User: How can a small helical binder cover exposed tryptophans while also satisfying the polar groups of neighboring strands? That is the problem at this site on the General stress protein FMN-binding split barrel domain-containing protein.

Target: MTEHNNTQHDNREKLWELIKDVRYTMISHLNDTHEIHSQPMTMLNSEQMNERQNLYFILRNTNDLVKAAETGRGQIGLSFAKPSDGIYVSISAHAQISTDRILIEQLWNPWAENWFEGKDDPTVRVLIAKAVSAEYWNVTDNKVTQLFKALKGGVTGEAGEPHAEHQKVNLQSNIW

Starting minibinder: HEKSLGELEDAVEEFEREAREAGVDEDIIRKVRRTFENNPDLIFFVYAVLPADAQRLFRRIILS

Predicted structure:
């Protein structure tokens, strides 16, 4: 274990610790008239998924964000805020839309059950927010820490086996 | 320009009237009302899961 890997691991774990219990986020995207539109969404990641790069949401296939992601406007921003705990997080991500049944079943919850006609409802979509970088501020620890993280994974060029993802977490600036 | 709970309730009432006039499924309208009554903190998260006709009205009336 190297010092560099420990620092990046600690920053990613801190980011996750900040957002996992907040869950509510404003997701911003560019609409088809080039204006920034935002909507509130609930992050559905569970601790069992042990996922630190992708953030998951359920939405209706007619949502403007689905259209945006499918027509080349898939760059999105996610803002998490819990002022009572001094938590503020900004995540830059790429939106991918999925109908993967295994993923829908993993994310299924009472809220989804209330608004859709079961797991097989053809209007269900999963938003996969593939995080690219993040910044966070946590005032309650008496400092502001910017975390810049490149979450790009590598893929092998050969058929057959997935490439292990290689991800780095970087602080963008420490100028205070 | 923040909404109080009373202003939010007025917006939900307006949404219900306009949604009925537009022919939105009554079950969808009832679920919006129920969300406000049981968990008003969650009302804004309804937008992402609404069908398109209700979603347009919801954005204009409740999210404006």
């Amino acid at each position: 274990m190297t010092e560099h890997n420990n620092t990046q691991h600690d920053n990613r774990e801190k980011l996750w610790e900040l957002i996992k219990d907040v869950r509510y986020t404003m997701i911003s995207h560019l609409n088809d008239t080039h204006e920034i539109h935002s909507q509130p969404m609930t992050m559905l990641n569970s601790e069992q998924m042990n996922e630190r790069q992708n953030l998951y949401f359920i939405l209706r296939n007619t949502n403007d964000l689905v259209k945006a992601a499918e027509t080349g406007r898939g760059q999105i921003g996610l803002s998490f805020a819990k002022p009572s705990d001094g938590i503020y997080v900004s995540i830059s991500a790429h939106a991918q839309i999925s109908t993967d049944r295994i993923l829908i079943e993993q994310l299924w919850n009472p809220w989804a059950e209330n608004w859709f006609e079961g797991k097989d409802d053809p209007t269900v979509r999963v938003l996969i927010a593939k995080a690219v970088s993040a910044e966070y501020w946590n005032v309650t620890d008496n400092k502001v820490t910017q975390l810049f993280k490149a979450l790009k994974g590598g893929v092998t060029g050969e058929a057959g086996e997935p490439h292990a993802e290689h991800q780095k977490v970087n602080l963008q600036s420490n100028i205070w | 320009h923040e909404k109080s709970l009373g202003e939010l309730e007025d917006a939900v009432e307006e949404f219900e009237r306009e949604a009925r006039e537009a022919g939105v499924d009554e079950d969808i309208i009832r679920k919006v009302r129920r969300t406000f009554e049981n968990n008003p903190d969650l009302i804004f998260f309804v937008y992402a899961v609404l069908p398109a006709d209700a979603q347009r009205l919801f954005r204009r009336i409740i999210l404006s």

Expert: All structures and outcomes here are computed predictions, so real binding may differ. The binder's third helix lies across the site, reaching target Y24, P40, M41 and R60, and joins its second helix in covering target W111 and W115.

User: The first step is V46->M. Binder V46, in helix 3, rests against target W111 and W115. What happens?

Expert: It ranks worse than the start, and the binder has no reliable placement. A longer side chain may fit poorly against the tryptophans.

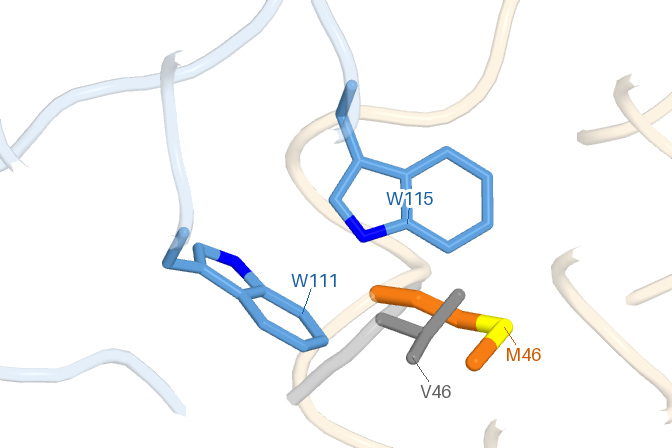
V46->M beside target W111 and W115, with the old side chain gray, the new orange and target residues blue. Here and below, any dashes link polar atoms that lie close in one sampled model; the text goes by what most predictions agree on, which may be fewer bonds.

User: And L42->K? This helix 3 leucine touches target Y24 and W111.

Expert: It scores above the start and becomes the running best. Lysine keeps only the W111 contact; its methylenes may cover the ring while its charge stays solvated.

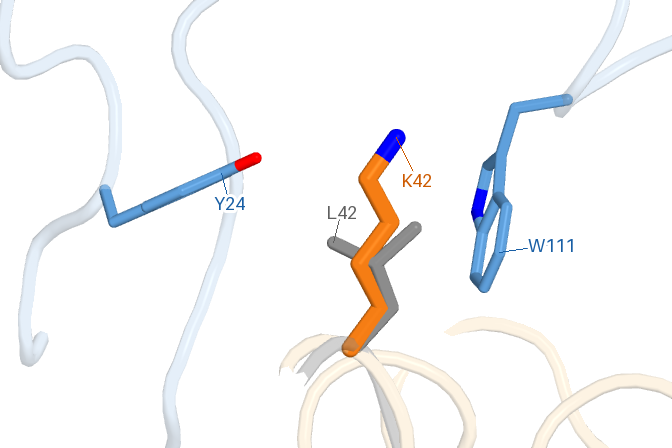
L42->K beside target Y24 and W111.

User: In helix 2, binder K31 touches target N114 and W115 and hydrogen-bonds to the N114 backbone. What about K31->T?

Expert: That is inferior by the score. Threonine touches both residues but loses the hydrogen bond, probably for lack of reach.

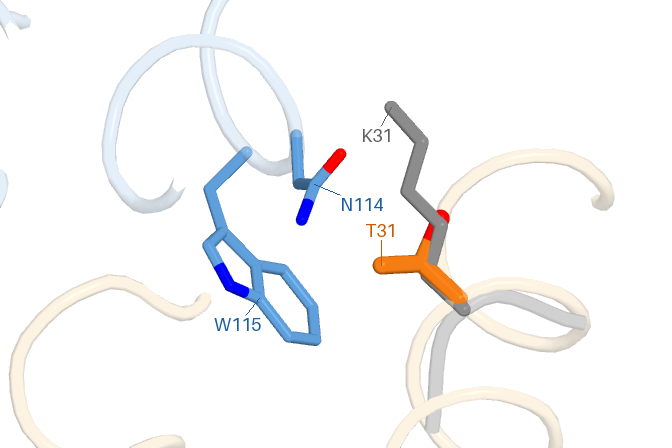
K31->T beside target N114 and W115.

User: What does F45->L do, where helix 3 meets target Y24, P40 and M41?

Expert: It scores below the running best. Leucine has the same partners, so the contacts alone don't explain it; a flat ring may cover them better.

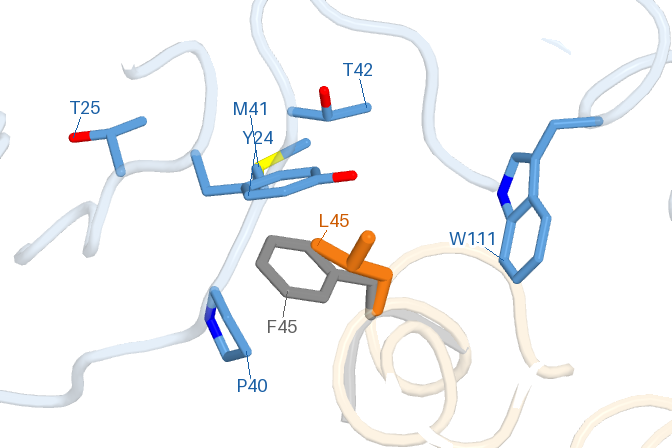
F45->L amid target residues including Y24, P40 and M41.

User: Binder Q55, in helix 4, only grazes target T62 and N63. How does Q55->P fare?

Expert: It ranks worse. Proline makes no lasting contact, and binder F45 loses its partners. Binder N39 now meets target W111, while binder D41 and F44 meet target Y24. Proline may distort helix 4 and shift the pose.

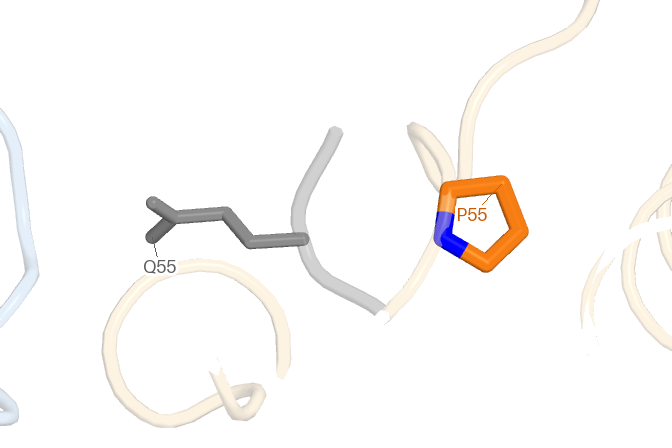
Q55->P, with the old binder laid onto the new pose.

User: Back at the ring against target Y24, P40 and M41, what about F45->W?

Expert: By the score, it is inferior. Tryptophan keeps those partners, adds target T42 and hydrogen-bonds to the M41 backbone, while binder R59 settles against target H37. These gains don't explain the result, though the larger ring may fit awkwardly.

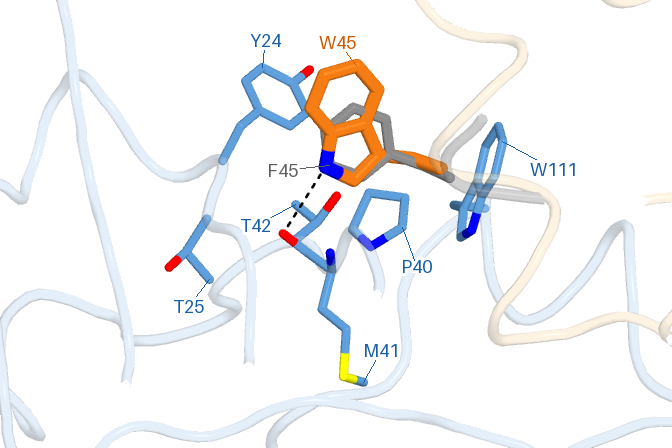
F45->W amid target residues including Y24, P40, M41 and T42.

User: And V46->L, replacing the valine on target W111 and W115?

Expert: It ranks far worse, with no dependable pose. Together with methionine, this suggests the space suits compact, beta-branched valine, and hydrophobicity alone is insufficient.

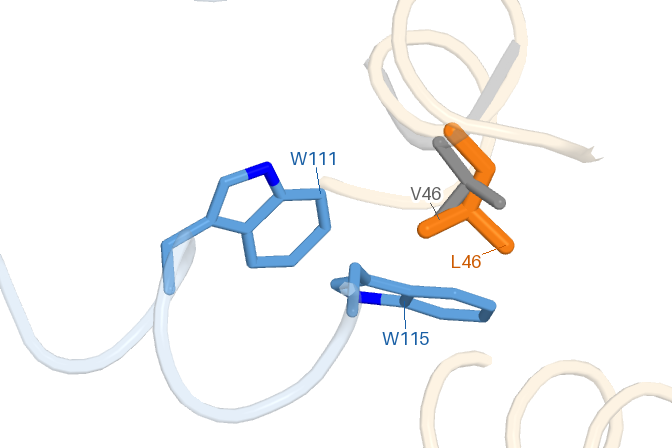
V46->L beside target W111 and W115.

User: F45->Q puts an amide where the ring meets target Y24, P40 and M41. What follows?

Expert: The substitution is predicted to be damaging. Glutamine hydrogen-bonds to target T42 and touches W111 instead. The backbones of binder D41 and F44 bond to target Y24, but binder I28 and K31 lose packing against target W115 and N114, respectively. Phenylalanine seems to match this patch in both size and chemistry.

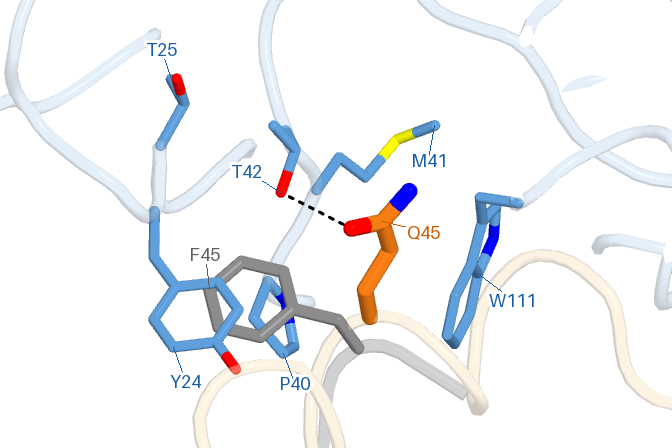
F45->Q amid target residues including Y24, T42 and W111.

User: Binder R59, in helix 4, hydrogen-bonds to target H37. How about R59->F?

Expert: It scores far below the running best, and the binder's position becomes uncertain. A phenyl ring cannot donate that hydrogen bond, which may help hold helix 4 in place.

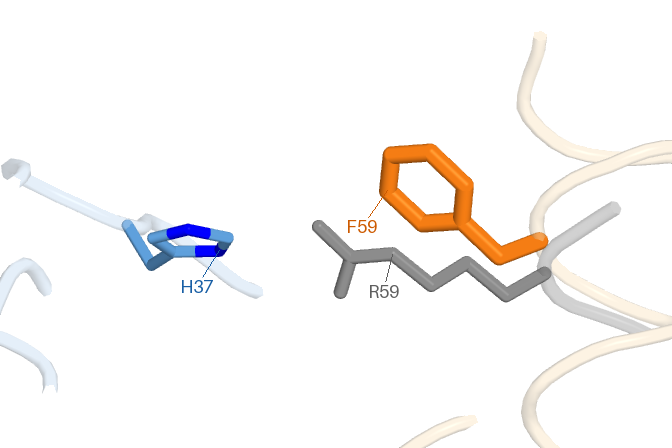
R59->F beside target H37.

User: Binder A48, in helix 3, touches target M41, and its backbone bonds to target R60 and N63. What does A48->L do?

Expert: It is predicted to be very damaging. No convincing pose emerges, probably because such a close backbone approach leaves no room for leucine.

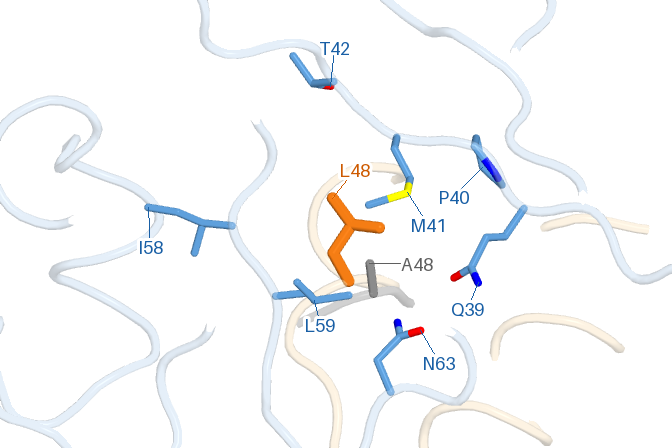
A48->L amid target residues including M41, I58, L59 and N63.

User: What about Q55->A, trimming the glutamine that brushes target T62 and N63?

Expert: It is superior by the score and joins L42->K in the running best. Alanine has no steady contact itself, but binder Y47 gains a hydrogen bond to target D64, and binder R59 lies against target H37 and bonds to the S38 backbone. A small, helix-favoring residue may let these neighbors settle.

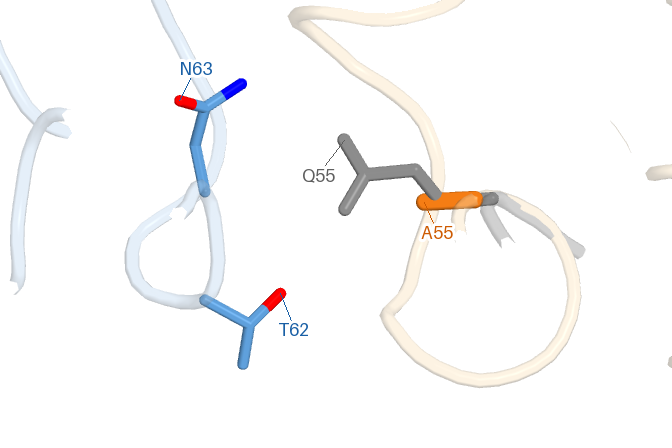
Q55->A beside target T62 and N63.

User: On this background, binder K31 touches target W115 and bonds to the N114 backbone. How does K31->T fare here?

Expert: Again it ranks worse. Threonine keeps the W115 contact without the hydrogen bond, and binder Y47 loses its bond to target D64. Lysine's reach appears useful on both backgrounds.

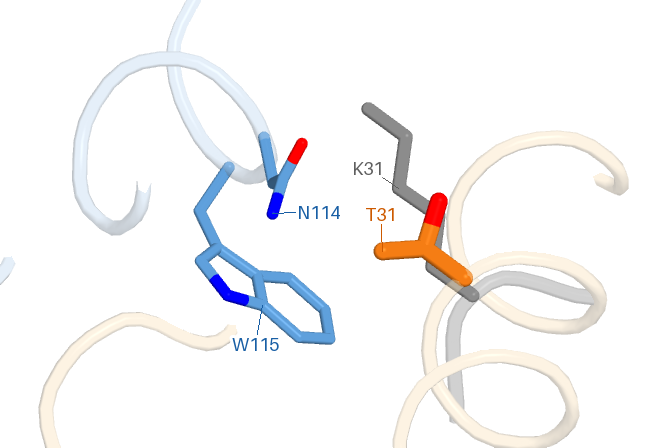
K31->T beside target N114 and W115.

User: Binder Y47, in helix 3, lies against target H37 and Q39 and bonds to D64. What happens with Y47->A?

Expert: It is far inferior by the score, leaving no reliable placement. A methyl group presumably replaces neither the ring's packing nor the hydroxyl's bond.

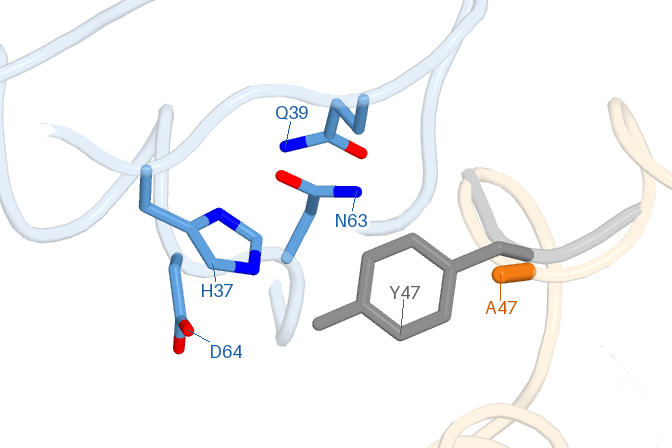
Y47->A beside target H37, Q39, N63 and D64.

User: And Y47->G, at that same contact with target H37, Q39 and D64?

Expert: This ranks far worse too. Glycine merely skims target N63, and binder R59 loses its bond to the target S38 backbone. Besides removing the ring, glycine may loosen the helix.

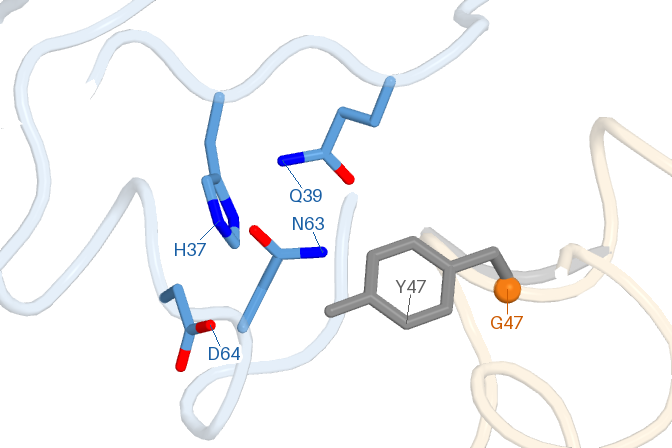
Y47->G beside target H37, Q39, N63 and D64.

User: Y47->N offers those tyrosine partners a polar amide. How does it do?

Expert: It scores far below the running best. Asparagine only brushes target Q39 and N63, so polarity without tyrosine's length and ring seems insufficient.

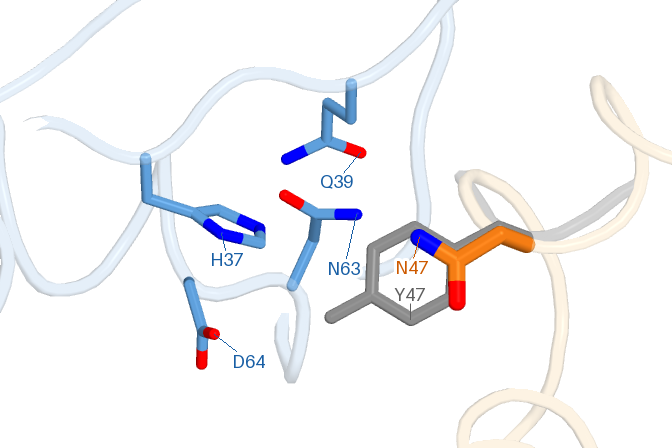
Y47->N beside target H37, Q39, N63 and D64.

User: Binder V49 ends helix 3, touching target W115 and F116, with a backbone bond to target R60. What about V49->M?

Expert: It is predicted to be tolerated, ranking about the same, so the running best keeps valine. Methionine retains those contacts and adds target W111, while binder Y47 loses its bond to target D64. The gain and loss may cancel.

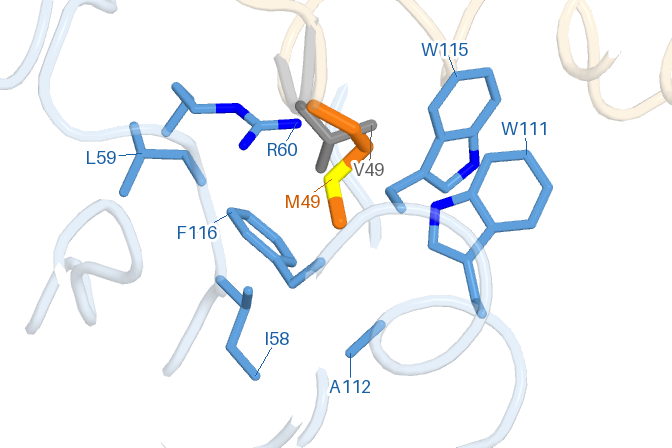
V49->M amid target residues including R60, W111, W115 and F116.

User: Binder F44, in helix 3, hardly reaches target P40. What does F44->P do?

Expert: It ranks better and is carried forward. Proline now rests against target P40. This early in a helix, its rigid ring may add packing with little disruption to backbone hydrogen bonds.

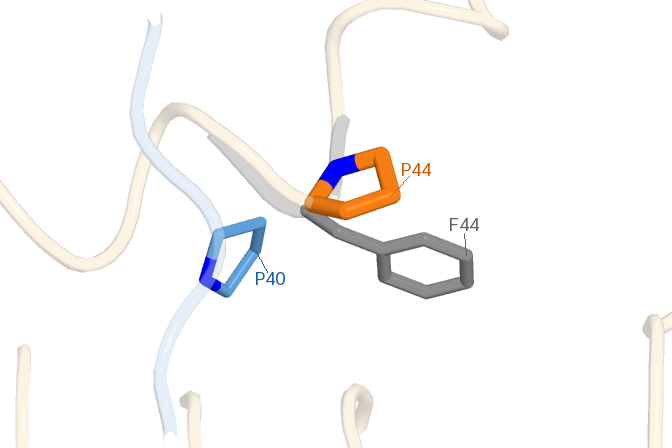
F44->P beside target P40.

User: Which design is best overall?

Expert: The one carrying L42->K/F44->P/Q55->A, which ranks far better than the start and has a confidently predicted interface.

Its sequence: HEKSLGELEDAVEEFEREAREAGVDEDIIRKVRRTFENNPDKIPFVYAVLPADAARLFRRIILS

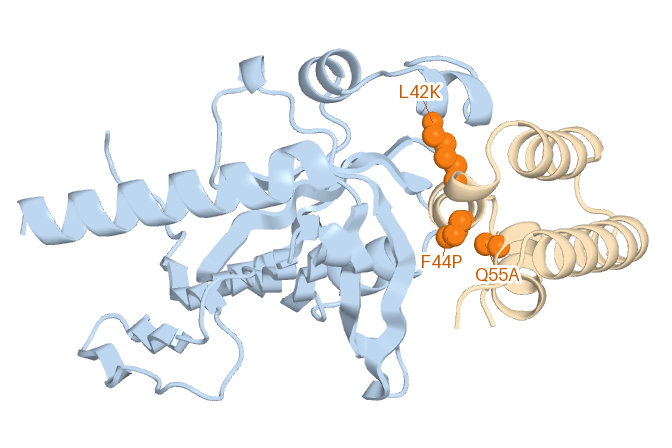
The whole final complex, with the target pale blue, the binder pale orange and side chains that differ from the start as orange spheres.

User: What does this target want from a binder?

Expert: The predictions favor a closely fitted third helix: phenylalanine at 45 against target Y24, P40 and M41, compact valine at 46 on the tryptophans, tyrosine at 47 reaching target Q39 and D64, and small alanine at 48, where the backbone bonds to target R60. Binder position 49 accepts valine or methionine.

On the flanks, they favor long hydrogen-bond donors, with binder K31 and R59 reaching the backbones of target N114 and S38, respectively. They also prefer lysine at binder position 42, proline at 44 and alanine at 55. They disfavor extra bulk at 46 or 48, shortening 31 or 47, leucine, tryptophan or glutamine at 45, phenylalanine at 59, and proline at 55.